Refining a minibinder against Escherichia coli PaoA

PaoA is the iron-sulfur-binding subunit of an aldehyde oxidoreductase from Escherichia coli. The site considered here consists mostly of loops and helices, with hydrophobic side chains lying among polar and charged ones.

Target sequence: ATPAPEIMPLTLKVNGKTEQLEVDTRTTLLDTLRENLHLIGTKKGCDHGQCGACTVLVNGRRLNACLTLAVMHQGAEITTIEGLGSPDNLHPMQAAFIKHDGFQCGYCTSGQICSSVAVLKEIQDGIPSHVTVDLVSAPETTADEIRERMSGNICRCGAYANILAAIEDAAGEIKS

Starting sequence of the 72-residue binder: MKKLKDLLKYKKSNVLQLLFMVSGDYLKHNGISYDNEEAVYEYFKENYPEILEKLGISKEEFESLLEKWREQ

Modelled complex:
């Protein structure tokens, strides 16, 4: 038999603003952002976590919003593409994607930008990847490090080279 | 300290898509749904007129691009 829906109160801090919601315990974080909060910049891709279009930041760490239930994040700080910057104060990554044409159709771009911000933070924090040569010293922001860490974000329009250039550009700006 | 208005020399579609991407909180707080393309256009015309003017975007072109971006 199908269990009855369970609705529970949920508090999220989304893009710096506290949101009080009542959500079905089976509702994904992605659907909560898009349907309950009307923040549609985060796109639904494959809905199975394989394409990365739904990437957001949860407590500063990247996460596929389609693979997690909203209620598992009680009290969490969520950052979506809307929260990385504004038209008057863009994140360096947002500006770099415009400059380097990291778009095409734009479908994957929100996830690419959010993931890219998290990737640079991972490198800054000393978290190694599969291509990190010297595990004793901090990983470097190299093309190989970026490519490996971004492999979970698929771009069907093939903008990968432009995205890499945007990330390298933004990395130079964030370091200074 | 990067502002979208300083990036208007770059590809028009990239600038506009990013504007759509970052405006959800502002539209939500003003009670404007992305489903109402005309209301969104009027809001951006009021709040970011230099962006729309410099890009040379007609109302019809804006609404078409918003619809495509929303339906992704």
């Amino acid at each position: 038999a199908t269990p009855a829906p369970e609705i529970m109160p949920l508090t999220l801090k989304v893009n710096g603003k506290t949101e009080q919601l009542e959500v079905d315990t089976r509702t994904t974080l992605l659907d909560t952002l898009r349907e309950n909060l009307h923040l549609i910049g985060t796109k639904k891709g494959c809905d199975h976590g394989q394409c990365g279009a739904c990437t957001v930041l949860v407590n500063g760490r990247r996460l596929n919003a389609c693979l997690t239930l909203a209620v598992m994040h009680q009290g969490a700080e969520i950052t979506t593409i809307e929260g990385l910057g504004s038209p008057d104060n863009l994140h360096p990554m947002q500006a770099a994607f415009i400059k380097h044409d990291g778009f095409q159709c734009g479908y994957c771009t929100s996830g690419q930008i959010c993931s890219s911000v998290a990737v640079l933070k991972e490198i800054q924090d000393g978290i190694p990847s599969h291509v990190t040569v010297d595990l004793v010293s901090a990983p470097e922001t190299t093309a190989d490090e970026i490519r490996e860490r971004m492999s979970g974000n698929i771009c069907r329009c093939g903008a990968y080279a432009n995205i890499l250039a945007a990330i390298e550009d933004a990395a130079g700006e964030i370091k200074s | 300290m990067k502002k979208l208005k300083d990036l208007l020399k770059y590809k028009k579609s990239n600038v506009l898509q990013l504007l759509f991407m970052v405006s959800g909180d502002y539209l939500k707080h003003n009670g404007i749904s992305y489903d109402n393309e005309e209301a969104v256009y009027e809001y951006f015309k009021e709040n970011y007129p230099e962006i729309l003017e410099k890009l040379g975007i007609s109302k019809e072109e804006f609404e078409s691009l918003l619809e495509k971006w929303r339906e992704q």

Every structure and binding effect described here was computed, not measured.

In the starting model, the binder's opening loop ran along target Pro87 to Leu90, held by backbone hydrogen bonds. Its first helix set Leu18 and Met21 against target Phe103, while Trp69 in its fourth helix lay on target Ile40 and Lys43. Each candidate carried replacements made in the best design so far, called the parent.

Changing Arg70 to Ala in the binder left it likely on par with the parent. The arginine, in the fourth helix, had rested on target Ile40, which alanine only grazed. The long side chain therefore seemed to contribute little, and the parent was retained.

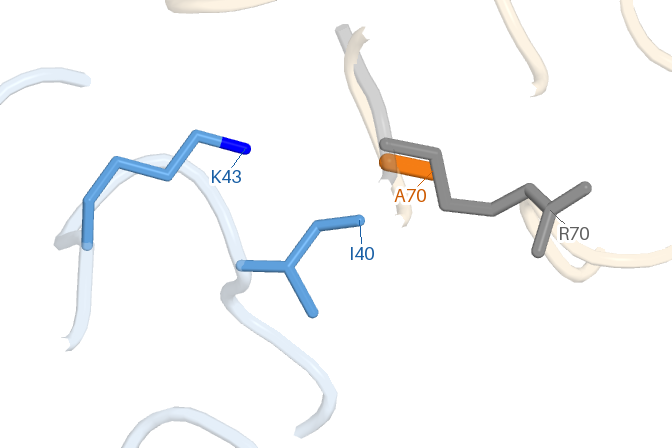
Arg70 to Ala near target Ile40 and Lys43, with the old side chain gray, the new one orange and target residues blue. Throughout, dashed lines are the polar contacts of just the one model drawn; a bond that most other predictions lack is treated as absent in the text.

With Lys2 to Arg, Asn14 to Ile and Tyr34 to Ile, the binder ended up binding worse in the prediction. Arg2 kept the salt bridge to target Glu173, and Ile34 still met target Ile40. In the first helix, however, Ile14 could not reproduce asparagine's hydrogen bond to target Asp101. Leaving that carboxylate beside a hydrocarbon may have been costly, although the replacement was never tested alone.

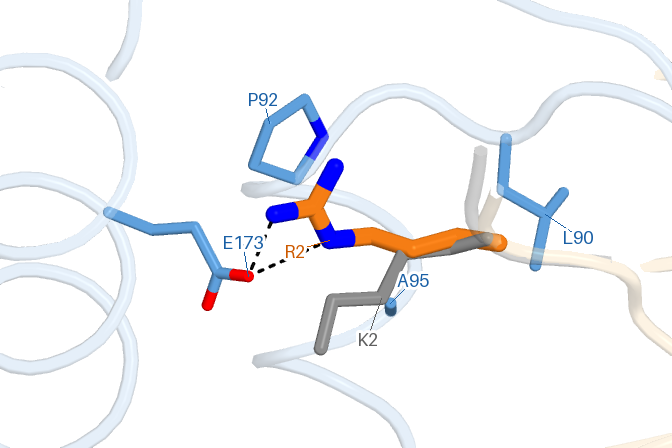
Lys2 to Arg beside target Leu90, Pro92, Ala95 and Glu173.

The candidate combining Gln17 to Leu, Leu18 to Tyr and Gly24 to Phe was predicted to keep the parent's affinity. Leu17 stayed on target Phe103, while Tyr18 left that ring and hydrogen-bonded to target Ser86 and Gln94. Phe24 reached target Ile40. Gains and losses along the first helix may have cancelled, and none of the replacements was kept.

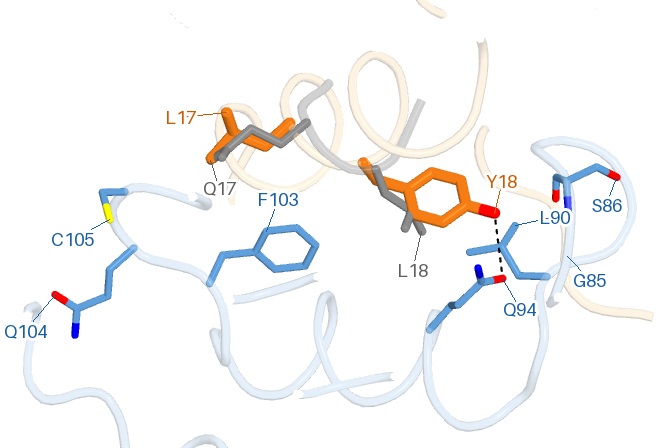
Leu18 to Tyr and Gln17 to Leu among target Ser86, Leu90, Gln94 and Phe103.

Leu18 to Met, Tyr26 to Glu and Trp69 to Tyr together gave a likely better binder, which became the parent. Met18 retained target Gln94, Ile98 and Phe103 but released Leu90. Glu26 gave up tyrosine's contact with target Ser86, and Tyr69 held target Ile40 and Lys43 without touching Gly41. Flexible methionine may have fitted the hydrophobic patch more comfortably, but the contacts did not explain the gain.

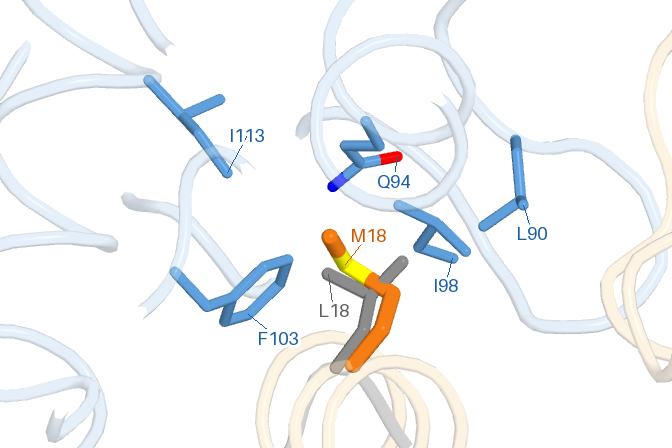
Leu18 to Met against target Leu90, Gln94, Ile98 and Phe103.

As for Leu4 to Phe, Tyr10 to Ser and Met21 to Lys, predicted binding ended up far worse. The binder could no longer be placed reliably on the target. In the parent, Leu4 had covered target Pro87 and Leu90, Tyr10 target Ile98 and Lys99, and Met21 target Ile81, Phe103 and Thr109. Crowding, loss of an aromatic surface or burial of a charge could each have been responsible.

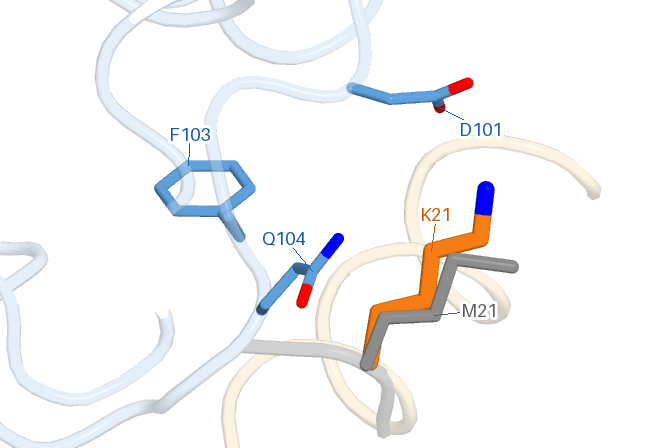
Met21 to Lys near target Asp101, Phe103 and Gln104, with the old binder laid onto the new pose.

The Leu4 to Val candidate was expected to match the parent's affinity. Valine preserved both the backbone hydrogen bond to target Pro87 and the packing against Pro87 and Leu90. A smaller aliphatic side chain apparently sufficed in this loop, though the parent kept leucine.

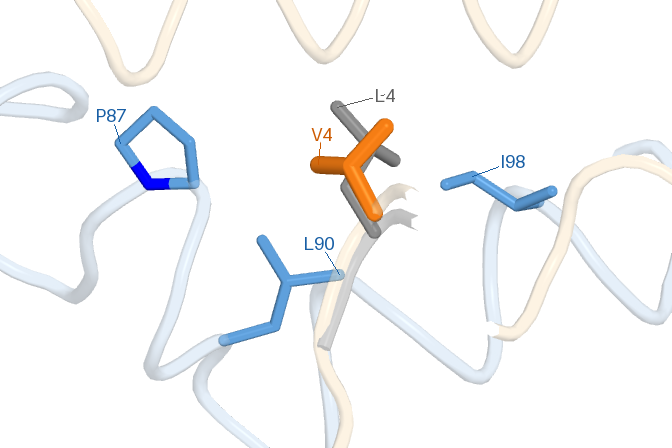
Leu4 to Val beside target Pro87, Leu90 and Ile98.

Lys2 to Val, Gln17 to Glu and Arg70 to Ile gave a binder likely level with the parent, which stayed in place. Val2 maintained the backbone hydrogen bond to target Leu90, a bond that needs no particular side chain. Glu17 still lay on target Phe103 and Ile70 on target Ile40, suggesting tolerant positions.

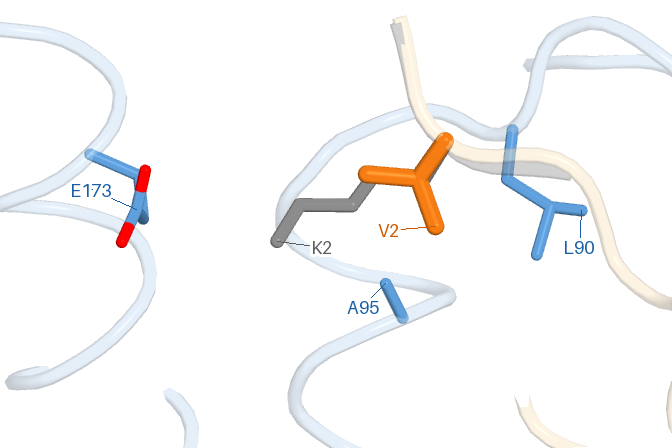
Lys2 to Val near target Leu90, Ala95 and Glu173.

With Lys28 to Arg, the binder ended up binding slightly better in the prediction, and the replacement was carried forward. This first-helix residue kept its salt bridge to target Glu19 and its contact with Leu37, and now also reached target Leu39. Binder His29 meanwhile met target Lys17. Arginine's broad guanidinium group probably added packing while preserving the charge pair.

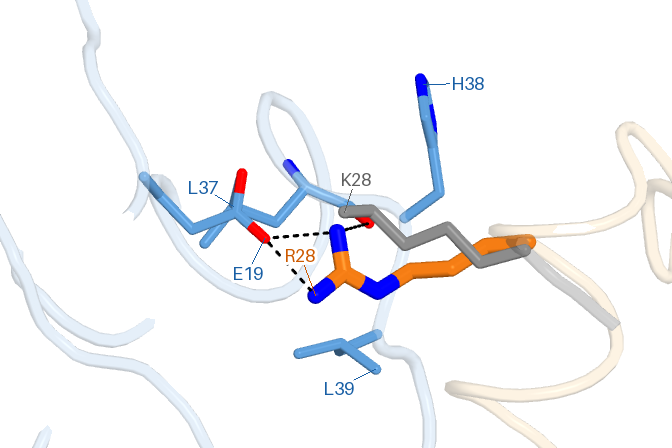
Lys28 to Arg beside target Glu19, Leu37, His38 and Leu39.

The Arg70 to Ile candidate was computed to retain the new parent's affinity and was not adopted. Both side chains merely brushed target Ile40. Binder Gln17 gained hydrogen bonds to the target backbone at Gln104 and Gly106, but Met21 lost target Phe103, a reminder that new bonds need not mean a net gain.

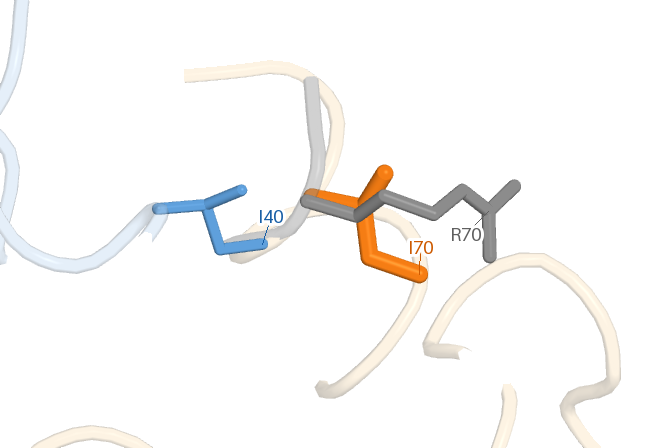
Arg70 to Ile next to target Ile40.

Met21 to Asn, Asp25 to Asn and Tyr34 to Ile left the binder likely comparable to the parent, which was kept. Asn21 lost target Phe103 and Thr109 but hydrogen-bonded to target Ser110, perhaps compensating for the missing packing. Asn25 exchanged a hydrogen bond to target Asn15 for contact with target Glu82, and Ile34 remained on target Ile40.

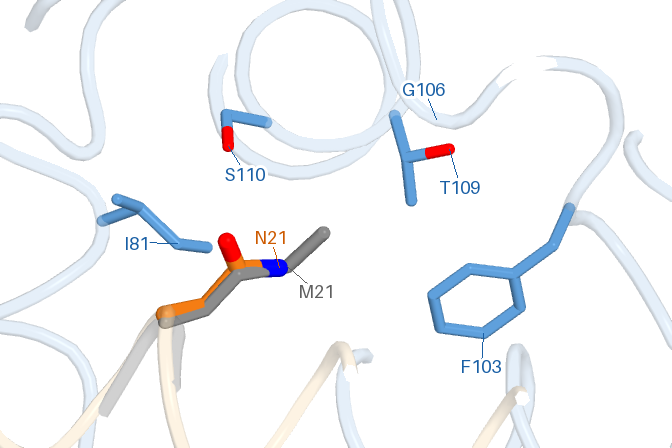
Met21 to Asn among target Ile81, Phe103, Thr109 and Ser110.

As for Lys2 to Tyr, Met21 to Ile and Asp25 to Phe, modelled binding ended up worse. Tyr2 added packing on target Leu90 and Pro92, but Ile21 touched only target Ile81, without the hydrogen bond that asparagine had found. Phe25 lay against target Asn15 and Lys17, having lost aspartate's hydrogen bond. Either helix replacement might have caused the decline.

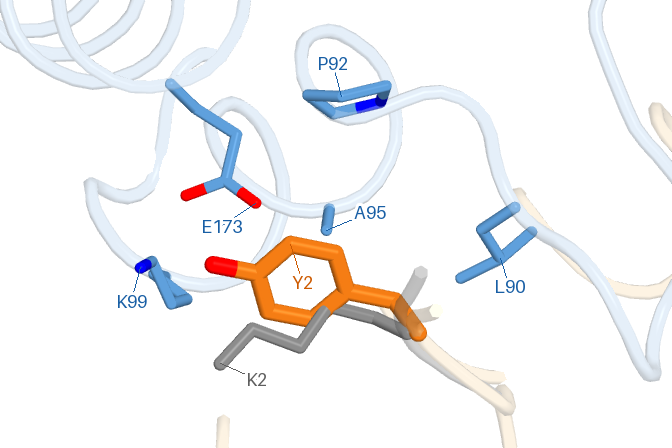
Lys2 to Tyr beside target Leu90, Pro92 and Ala95.

The Gln72 to Glu candidate was predicted to hold the parent's affinity and was set aside. The terminal glutamine had touched target Lys43 and Tyr107, whereas glutamate found no lasting partner. Binder Glu71 formed a salt bridge with target Arg34, which may have offset the loss.

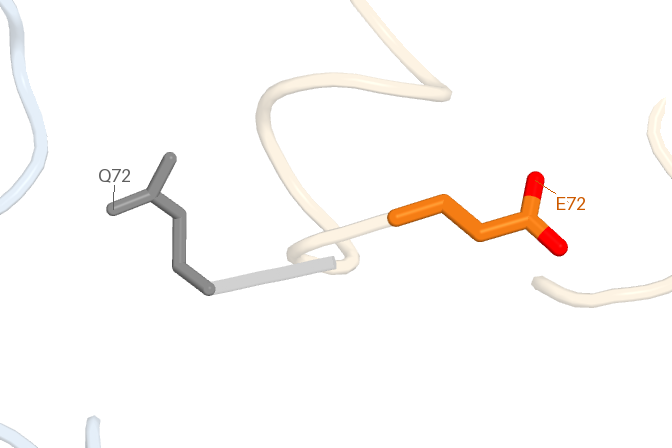
Gln72 to Glu, with the old binder laid onto the new pose.

Met1 to Gly, Val22 to Thr and Asp25 to Leu produced a likely better binder, and it became the parent. Gly1 made a backbone hydrogen bond to target Asn89, and Thr22 added target Gly85 to valine's contacts with Ser86 and Pro87. Leu25 surrendered the hydrogen bond to target Asn15 but packed across Asn15, Leu39 and Glu82. Broader packing by the first helix plausibly helped, although no replacement could be credited individually.

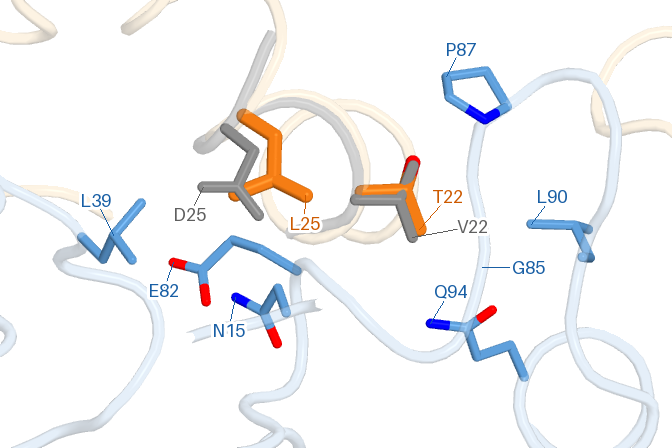
Val22 to Thr and Asp25 to Leu among target Asn15, Leu39, Glu82, Gly85 and Pro87.

With Gln72 to Phe, the binder was expected to bind about as well as before. The ring lay on target Lys43 as well as Tyr107, and the residue's backbone hydrogen-bonded to target Arg34 and Lys44. Such contacts may be worth little at a mobile chain end, and glutamine stayed.

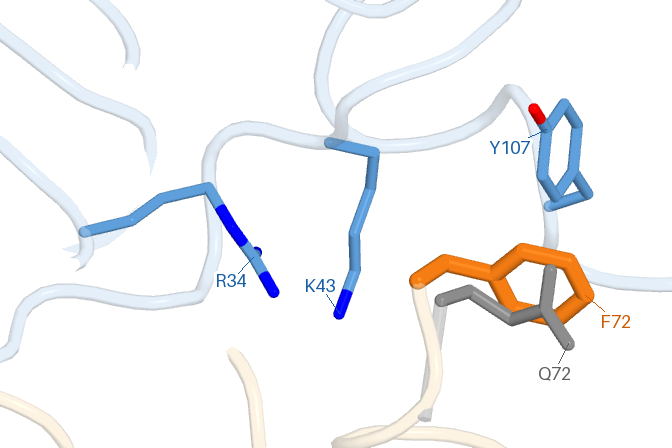
Gln72 to Phe near target Arg34, Lys43 and Tyr107.

The Arg28 to His candidate was predicted to lose affinity. Arginine, despite lying near the like-charged target Lys17, had made a salt bridge to target Glu19 and a hydrogen bond to the backbone of target Leu37. Histidine, shorter and mostly neutral, touched only target His38. Together with the lysine comparison, this suggested that the position needed both reach and positive charge.

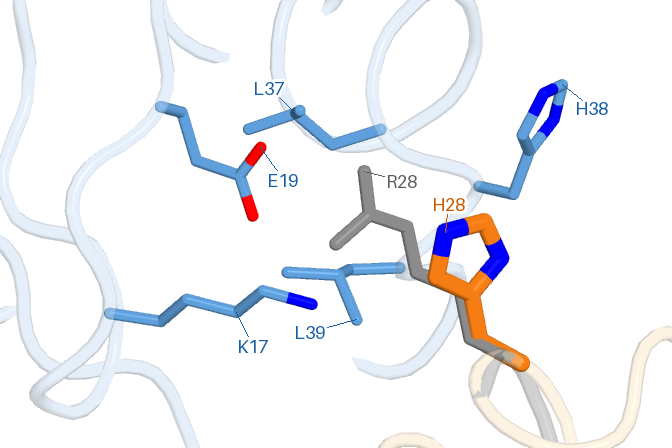
Arg28 to His among target Lys17, Glu19, Leu37 and His38.

Changing Gln72 to Ala left the binder likely on par with the parent, which was retained. Alanine touched target Lys44 and bonded through its backbone to target Tyr107, where glutamine had packed. Small, acidic and aromatic side chains had thus fared alike here.

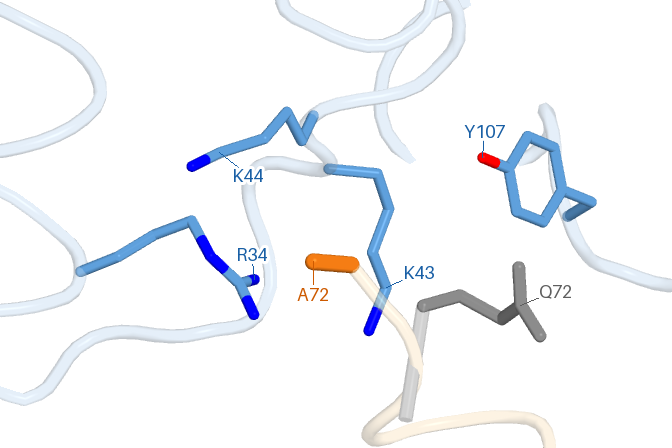
Gln72 to Ala near target Arg34, Lys43, Lys44 and Tyr107.

The best design overall carried Met1 to Gly, Leu18 to Met, Val22 to Thr, Asp25 to Leu, Tyr26 to Glu, Lys28 to Arg and Trp69 to Tyr. It was predicted to bind far better than the starting design, with a confidently modelled interface.

Final sequence: GKKLKDLLKYKKSNVLQMLFMTSGLELRHNGISYDNEEAVYEYFKENYPEILEKLGISKEEFESLLEKYREQ

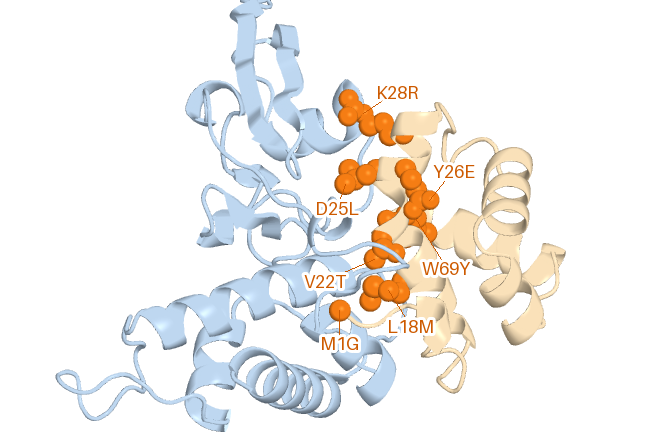
The final complex, with the target pale blue, the binder pale orange and side chains that differ from the start as orange spheres.

Against PaoA, the predictions favored an interface carried by the binder's first helix, with flexible hydrophobic Met18 and Met21 around target Phe103, compact Thr22 against the target's Gly85 to Pro87 loop, and aliphatic Leu25 reaching target Leu39. These preferences came from grouped replacements. The clearest isolated preference was for a long, positive side chain at binder position 28, facing target Glu19. On either side, the opening loop supplied backbone hydrogen bonds and an aliphatic residue at position 4, while aromatic Tyr69 covered target Ile40 and Lys43. Binder positions 17, 70 and 72 tolerated varied chemistry.

The predictions disfavored histidine at binder position 28. Less certainly, they argued against removing the hydrogen bond between binder Asn14 and target Asp101, placing lysine or isoleucine at position 21, putting phenylalanine at position 4 or 25, or stripping the ring from Tyr10.